Shaping a minibinder for a DUF2344 domain-containing protein

A leucine on a target helix lies in the middle of this binding site, where an aspartate, a lysine and a phenylalanine of the binder all meet it. The target is a DUF2344 domain-containing protein from Porcincola intestinalis, possibly one domain of it, and the binder is a 66-residue miniprotein with three helices. All structures and binding effects described here are computed predictions, not laboratory measurements.

The target sequence is: MRVRIQYSKQGLLKFIGHLDMMRCFQKLLRRADVDVTFSEGYSPHMVMSYAFPLGVGMTSDSEYVDVDLNRAYSSRELVSLLNEAAPEGLHVLDAREVPLGKGNKGMTLVARADYTLSFRPGHEWDSSVQEAFRSWVKQPVIYAVKKGKKGEKEVDIAPFLYEAVISPEPKRVCGIADEEPEFRKGDLFLSLSAGSGTNIRPDLVMDTFAKDRGLLPDPYRFMINRDEVYADLGGERPGSDRFVPLIGLGTTME

The starting binder is: GFDFLSKEDQEKSGITYYSMREEGFSKDKAVKMIADWFELTEDDTEEVTDEFTRKHDDVFGEVLNR

That leucine is the target's Leu19. The site also offers the nonpolar Met22, Pro53 and Met107 and the positively charged Arg23, Lys105, Lys149 and Arg201. Each candidate is made from the working design, the best so far, and compared with it. Changes are always in the binder.

What does S13I do in helix 1? It is expected to enhance affinity greatly and enters the working design. Serine and isoleucine both only graze the target's Leu19, and binder Glu8 loses its salt bridge to target Arg23, so contacts do not explain the gain. Isoleucine may improve the binder's own packing.

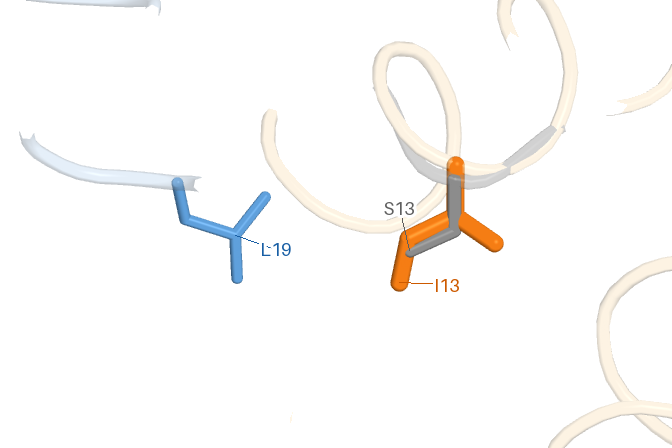
S13I is shown beside target Leu19, with the old side chain gray, the new one orange and the target residue blue. Throughout, dashed lines are the polar contacts of just the one model drawn; some don't hold up in repeat predictions, and the text doesn't count them.

How does E39F fare in the loop after helix 2? It ranks far worse and is dropped. Glutamate brushes target Val56, whereas phenylalanine finds no lasting partner, and binder Lys12 loses its hydrogen bond to target Gln26. An unburied ring may be costly here.

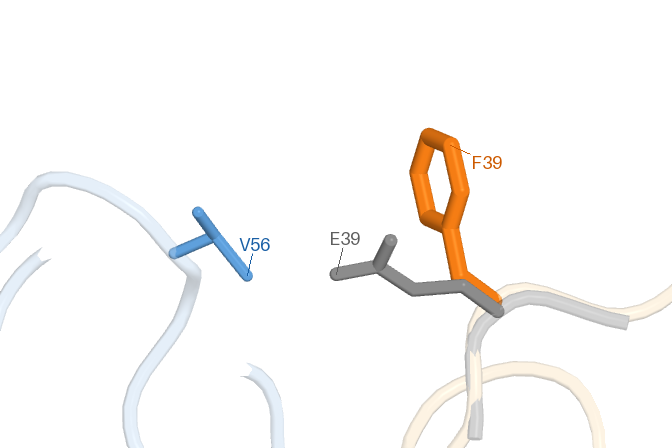
E39F is shown with target Val56.

What follows from I15Q, E23W and K32D together? The predicted effect is strongly negative. In the working design, Ile15 rests against target His45, Glu23 hydrogen-bonds to target Thr108 and the Gly103 backbone, and Lys32 has no regular partner. The candidate cannot be placed reliably, perhaps partly because tryptophan cannot reproduce glutamate's bonds.

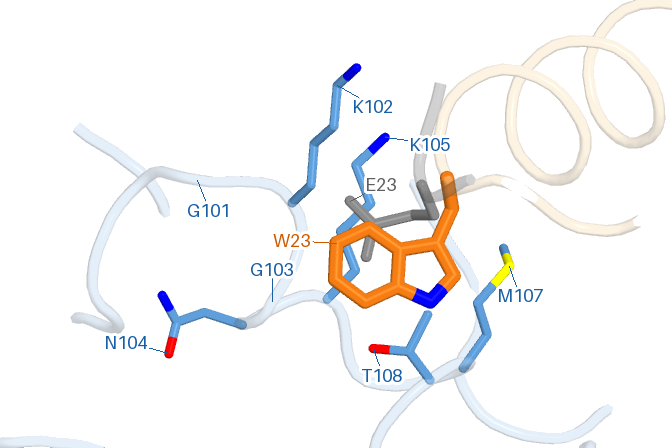
E23W is shown with target Gly101 through Lys105, Met107 and Thr108.

Does H56V in helix 3 help? It is predicted to be harmful. Histidine has no stable target contact, while valine lightly touches target Tyr42 and binder Val59 settles against that ring. Binder Lys12 loses its bond to target Gln26, which may offset the added packing.

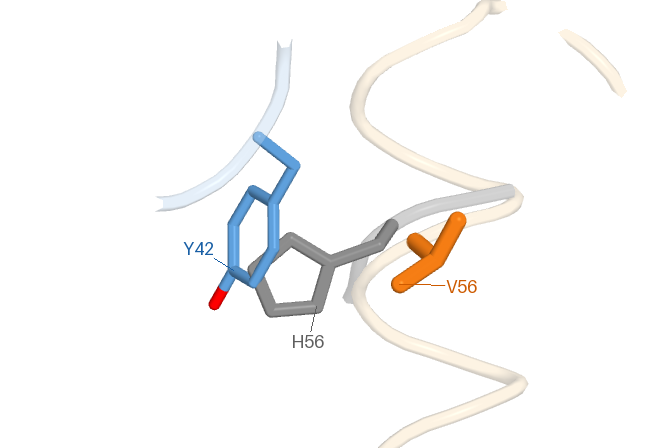
H56V is shown beside target Tyr42.

What about K12E, M20L and W37I? This candidate is far less likely to bind, by the model, and has no dependable bound arrangement. Glutamate replaces a lysine lying along target Leu19, Met22 and Arg23, and leucine a methionine touching target Met107. Isoleucine replaces the broad Trp37 ring, which covers target Ala51, Pro53 and Met107. Any of these changes could contribute.

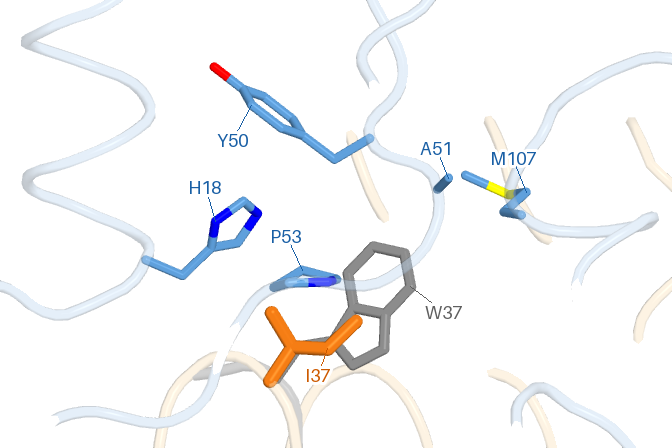
W37I is overlaid on the working design's pose, with target His18, Tyr50, Ala51, Pro53 and Met107.

How do E11F, S19Q and K29Q compare? They rank better, and all are carried forward. Phe11 lies against target Ser43 and His45, where glutamate hardly reached Ser43. Gln19 trades serine's hydrogen bond to target Lys105 for one to the Met48 backbone, and also meets Ser49 and Met107. Gln29 keeps lysine's bond to the target's Ser196 backbone. The gains plausibly outweigh the loss of binder Lys12's bond to target Gln26 and binder Met20's contact with Met107, though no single change can be credited.

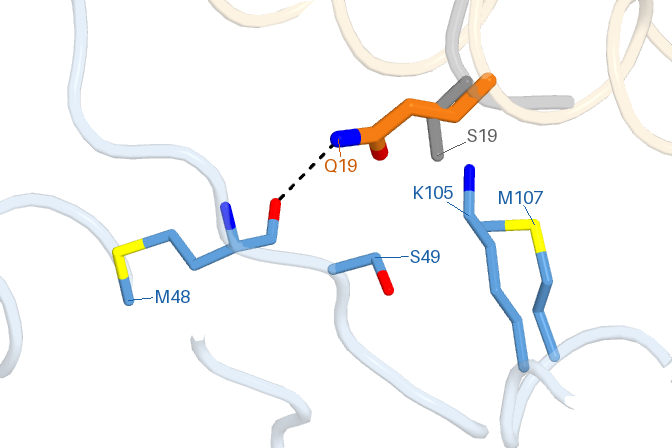
S19Q is shown with target Met48, Ser49, Lys105 and Met107.

What happens with F38N at the end of helix 2? It is expected to reduce affinity sharply. Phenylalanine spans target His18, Leu19 and Met22, but asparagine reaches only Leu19. Although binder Glu8 regains its salt bridge, the small polar side chain probably leaves this largely nonpolar patch poorly covered.

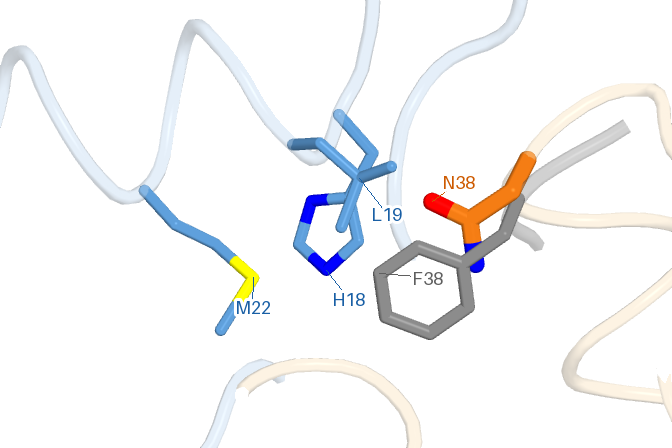
F38N is shown against target His18, Leu19 and Met22.

Is E39Y an improvement? No, it ranks far worse. Tyrosine exchanges a faint contact with target Val56 for packing against Arg201. Some contacts form elsewhere, but binder Phe11 leaves target Ser43 and His45, and binder Trp37 leaves target Ala51. Together with E39F, this suggests that the loop accommodates aromatic rings badly.

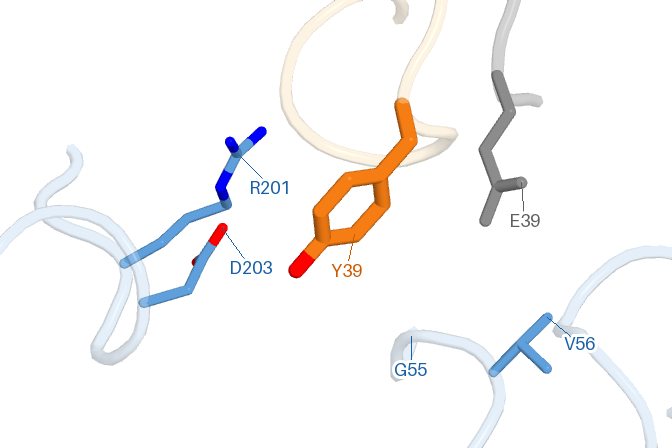
E39Y is shown with target Gly55, Val56, Arg201 and Asp203.

Where do F11L, E23H and W37Y lead? They are predicted to be very harmful, leaving the binder's placement uncertain. Leucine removes the ring beside target His45, histidine replaces the carboxylate bonded to target Gly103 and Thr108, and tyrosine offers target Pro53 a smaller ring. Their separate costs are unknown.

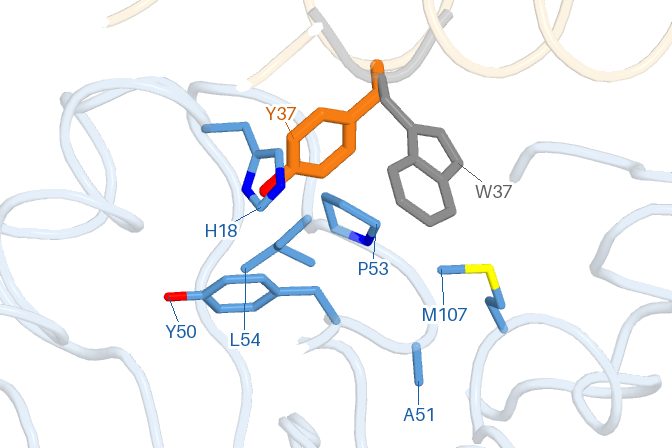
W37Y is overlaid on the working design's pose, near target His18, Ala51, Pro53 and Met107.

What comes of Q19M, F25Y and D43A? The candidate ranks far worse, and no convincing complex emerges. Methionine cannot make Gln19's hydrogen bond to target Met48, and tyrosine adds a hydroxyl to a ring seated on target Met107, Thr108 and Ser196. Asp43 only skims target Lys149, so the other changes seem likelier causes.

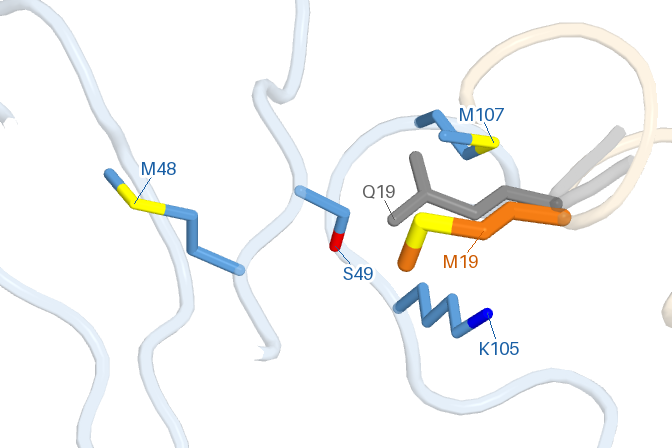
Q19M is overlaid on the working design's pose, with target Met48, Ser49, Lys105 and Met107.

Do I15Y, G24Q and D36Q suit the site? Their predicted effect is negative. Tyr15 still meets target His45, and position 24 stays at the fringe of target Lys102. Neutral Gln36, however, gives up aspartate's salt bridge to target Arg201 and scarcely reaches Asn199, while binder Phe11 slips off target Ser43. The lost charge pair is one plausible reason.

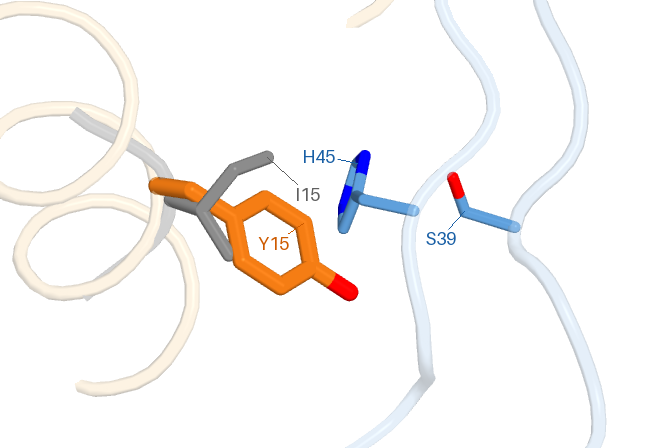
I15Y is shown with target Ser39 and His45.

What does F25Y do alone? It is expected to reduce affinity. In the loop after helix 1, tyrosine gains a hydrogen bond to target Ser196 but loses phenylalanine's contact with Met107, and binder Gln19 parts from target Ser49. Nonpolar packing appears to be worth more here than the new bond.

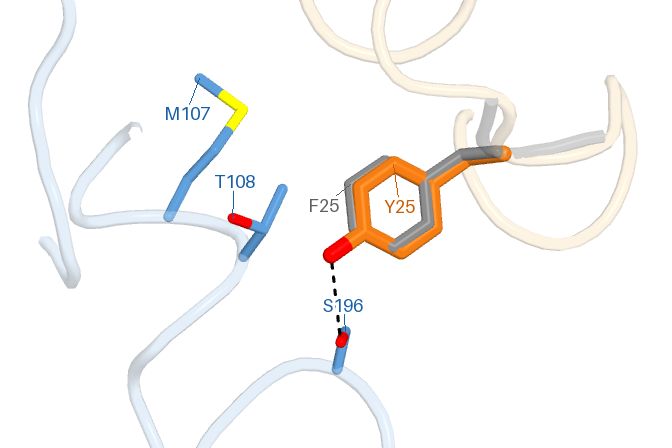
F25Y is shown among target Met107, Thr108 and Ser196.

How does a candidate with F11H, G24I and F38M rank? It ranks far worse. Ile24 reaches target Thr108, which glycine did not, but His11 retains only a glancing contact with target Ser43. Met38 covers target His18 and Leu19 while missing Met22. Giving up both phenylalanines probably costs more than the isoleucine adds.

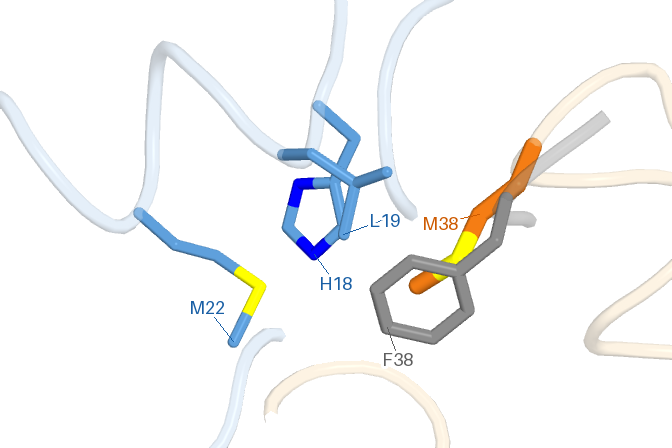
F38M is shown against target His18, Leu19 and Met22.

What is the effect of W37V, E42L and D43E? Binding becomes much less likely, by the model, which cannot settle on a complex. Valine is probably too small to replace tryptophan over target Ala51, Pro53 and Met107. Leucine also removes a negative charge beside target Lys149, while position 43 stays acidic.

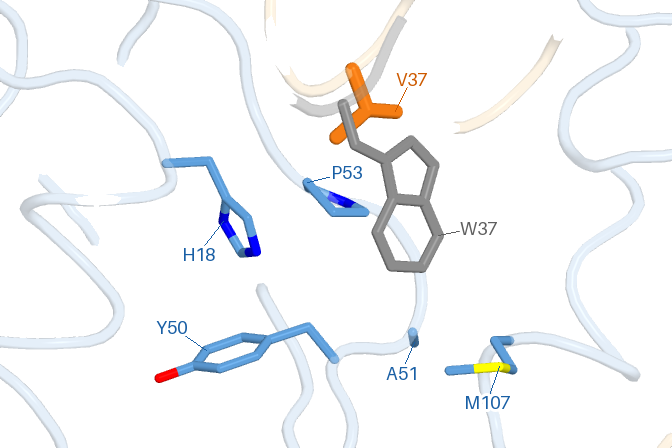
W37V is shown with target His18, Tyr50, Ala51, Pro53 and Met107.

And I13L, E23S and E39F? The predicted effect is strongly negative, with no trustworthy bound structure. Leucine reshapes the side chain near target Leu19, and serine may be too short to bridge target Gly103 and Thr108. E39F, near target Val56, already ranks poorly alone and could account for much of the drop.

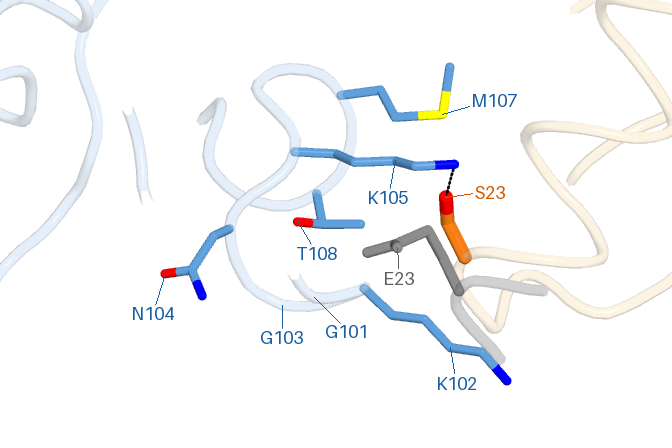
E23S is shown with target Gly101 through Lys105, Met107 and Thr108.

What if E23S comes with D9Y and M33T? This set is expected to reduce affinity greatly. Tyr9 keeps contact with target Leu19 but lacks aspartate's salt bridge to Arg23. Ser23 bonds to target Lys105 instead of Gly103 and Thr108, while Thr33, like methionine, touches target Ser196. The binder shifts and its Phe11 leaves target Ser43 and His45, suggesting that the lost polar contacts help hold it in position.

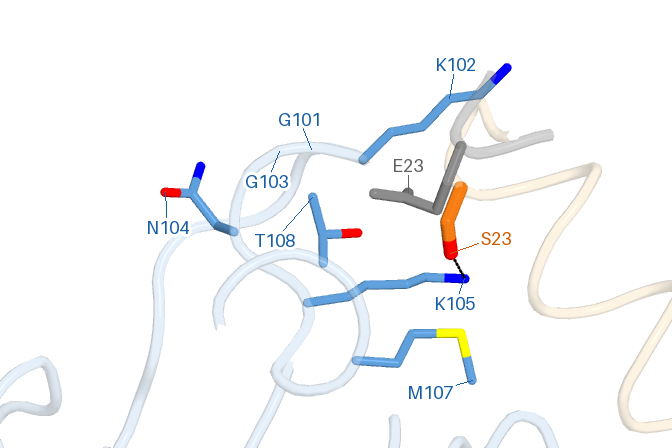
E23S is shown near target Gly103, Lys105 and Thr108.

How do Q29K, I34M and V59E fare? They are predicted to be helpful and join the working design. Where Val59 has no lasting contact, Glu59 lies against target Gly41 and Tyr42 and hydrogen-bonds to the Tyr42 and Ser43 backbone and the Ser43 side chain. Lys29 keeps the bond to target Ser196, position 34 stays off the interface, and binder Ile13 closes on target Leu19. A carboxylate suits backbone amides and a hydroxyl, making Glu59 the likeliest contributor, though it is not tested alone.

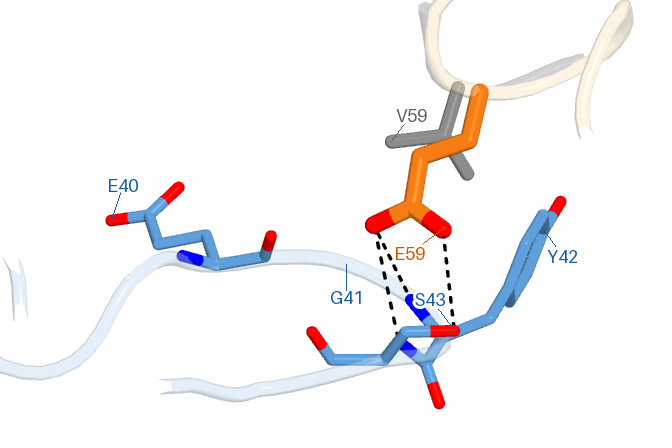
V59E is shown with target Glu40, Gly41, Tyr42 and Ser43.

What do K12I, I15H and F38Q bring? They rank far worse and are not kept. Ile12 preserves packing on target Leu19 and Met22 while removing a positive charge near Arg23, and His15 adds a hydrogen bond to target His45. Yet Gln38 loses target His18 and Met22, echoing F38N, and binder Phe11, Phe25 and Glu39 lose some packing too. The missing ring at position 38 is a likely cause.

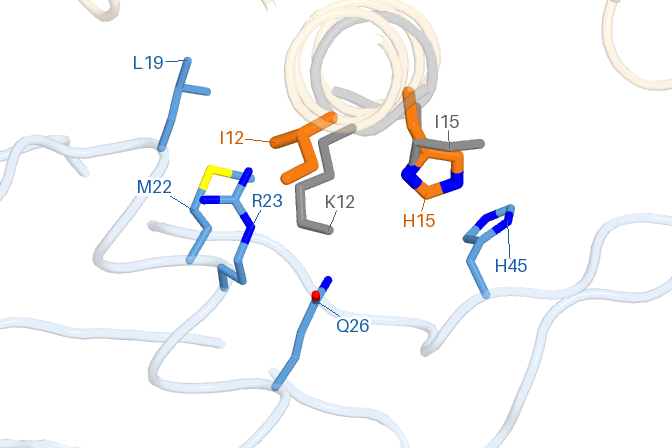
K12I and I15H are shown with target Leu19, Met22, Arg23, Gln26 and His45.

The best design overall carries E11F, S13I, S19Q, I34M and V59E, with position 29 back at lysine. It ranks far better than the start, and its interface is predicted with confidence.

Its sequence is: GFDFLSKEDQFKIGITYYQMREEGFSKDKAVKMMADWFELTEDDTEEVTDEFTRKHDDEFGEVLNR

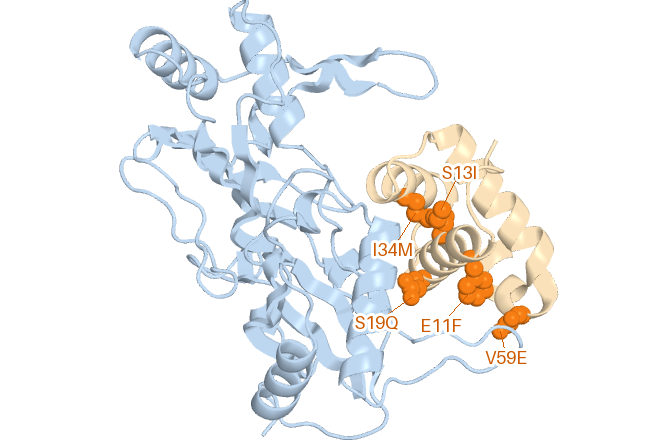
The whole complex shows the target in pale blue and the binder in pale orange, with side chains that differ from the start as orange spheres.

What, then, does this target want from a binder? The predictions favor large aromatic side chains over its nonpolar patches: binder Phe38 on target His18, Leu19 and Met22, binder Phe25 on target Met107 and Thr108, and binder Trp37 on target Ala51, Pro53 and Met107. Single changes support both phenylalanines, as well as isoleucine over serine at position 13 beside target Leu19. The support for Trp37, and for binder Phe11 and Ile15 against target His45, comes only from combined changes.

Around that packing, again judging from combined changes, the predictions favor side chains long enough to hydrogen-bond to the target's backbone: binder Gln19 to Met48, Glu23 to Gly103, Lys29 or Gln29 to Ser196, and Glu59 to Tyr42 and Ser43. The best design also pairs binder Asp9, Glu22, Asp36 and Glu46 with target Arg23, Lys105, Arg201 and Lys149, respectively. The predictions disfavor aromatic rings at binder position 39, a hydroxyl on Phe25, smaller or polar replacements at 37 and 38, and combinations that remove the acids at 9, 23 or 36.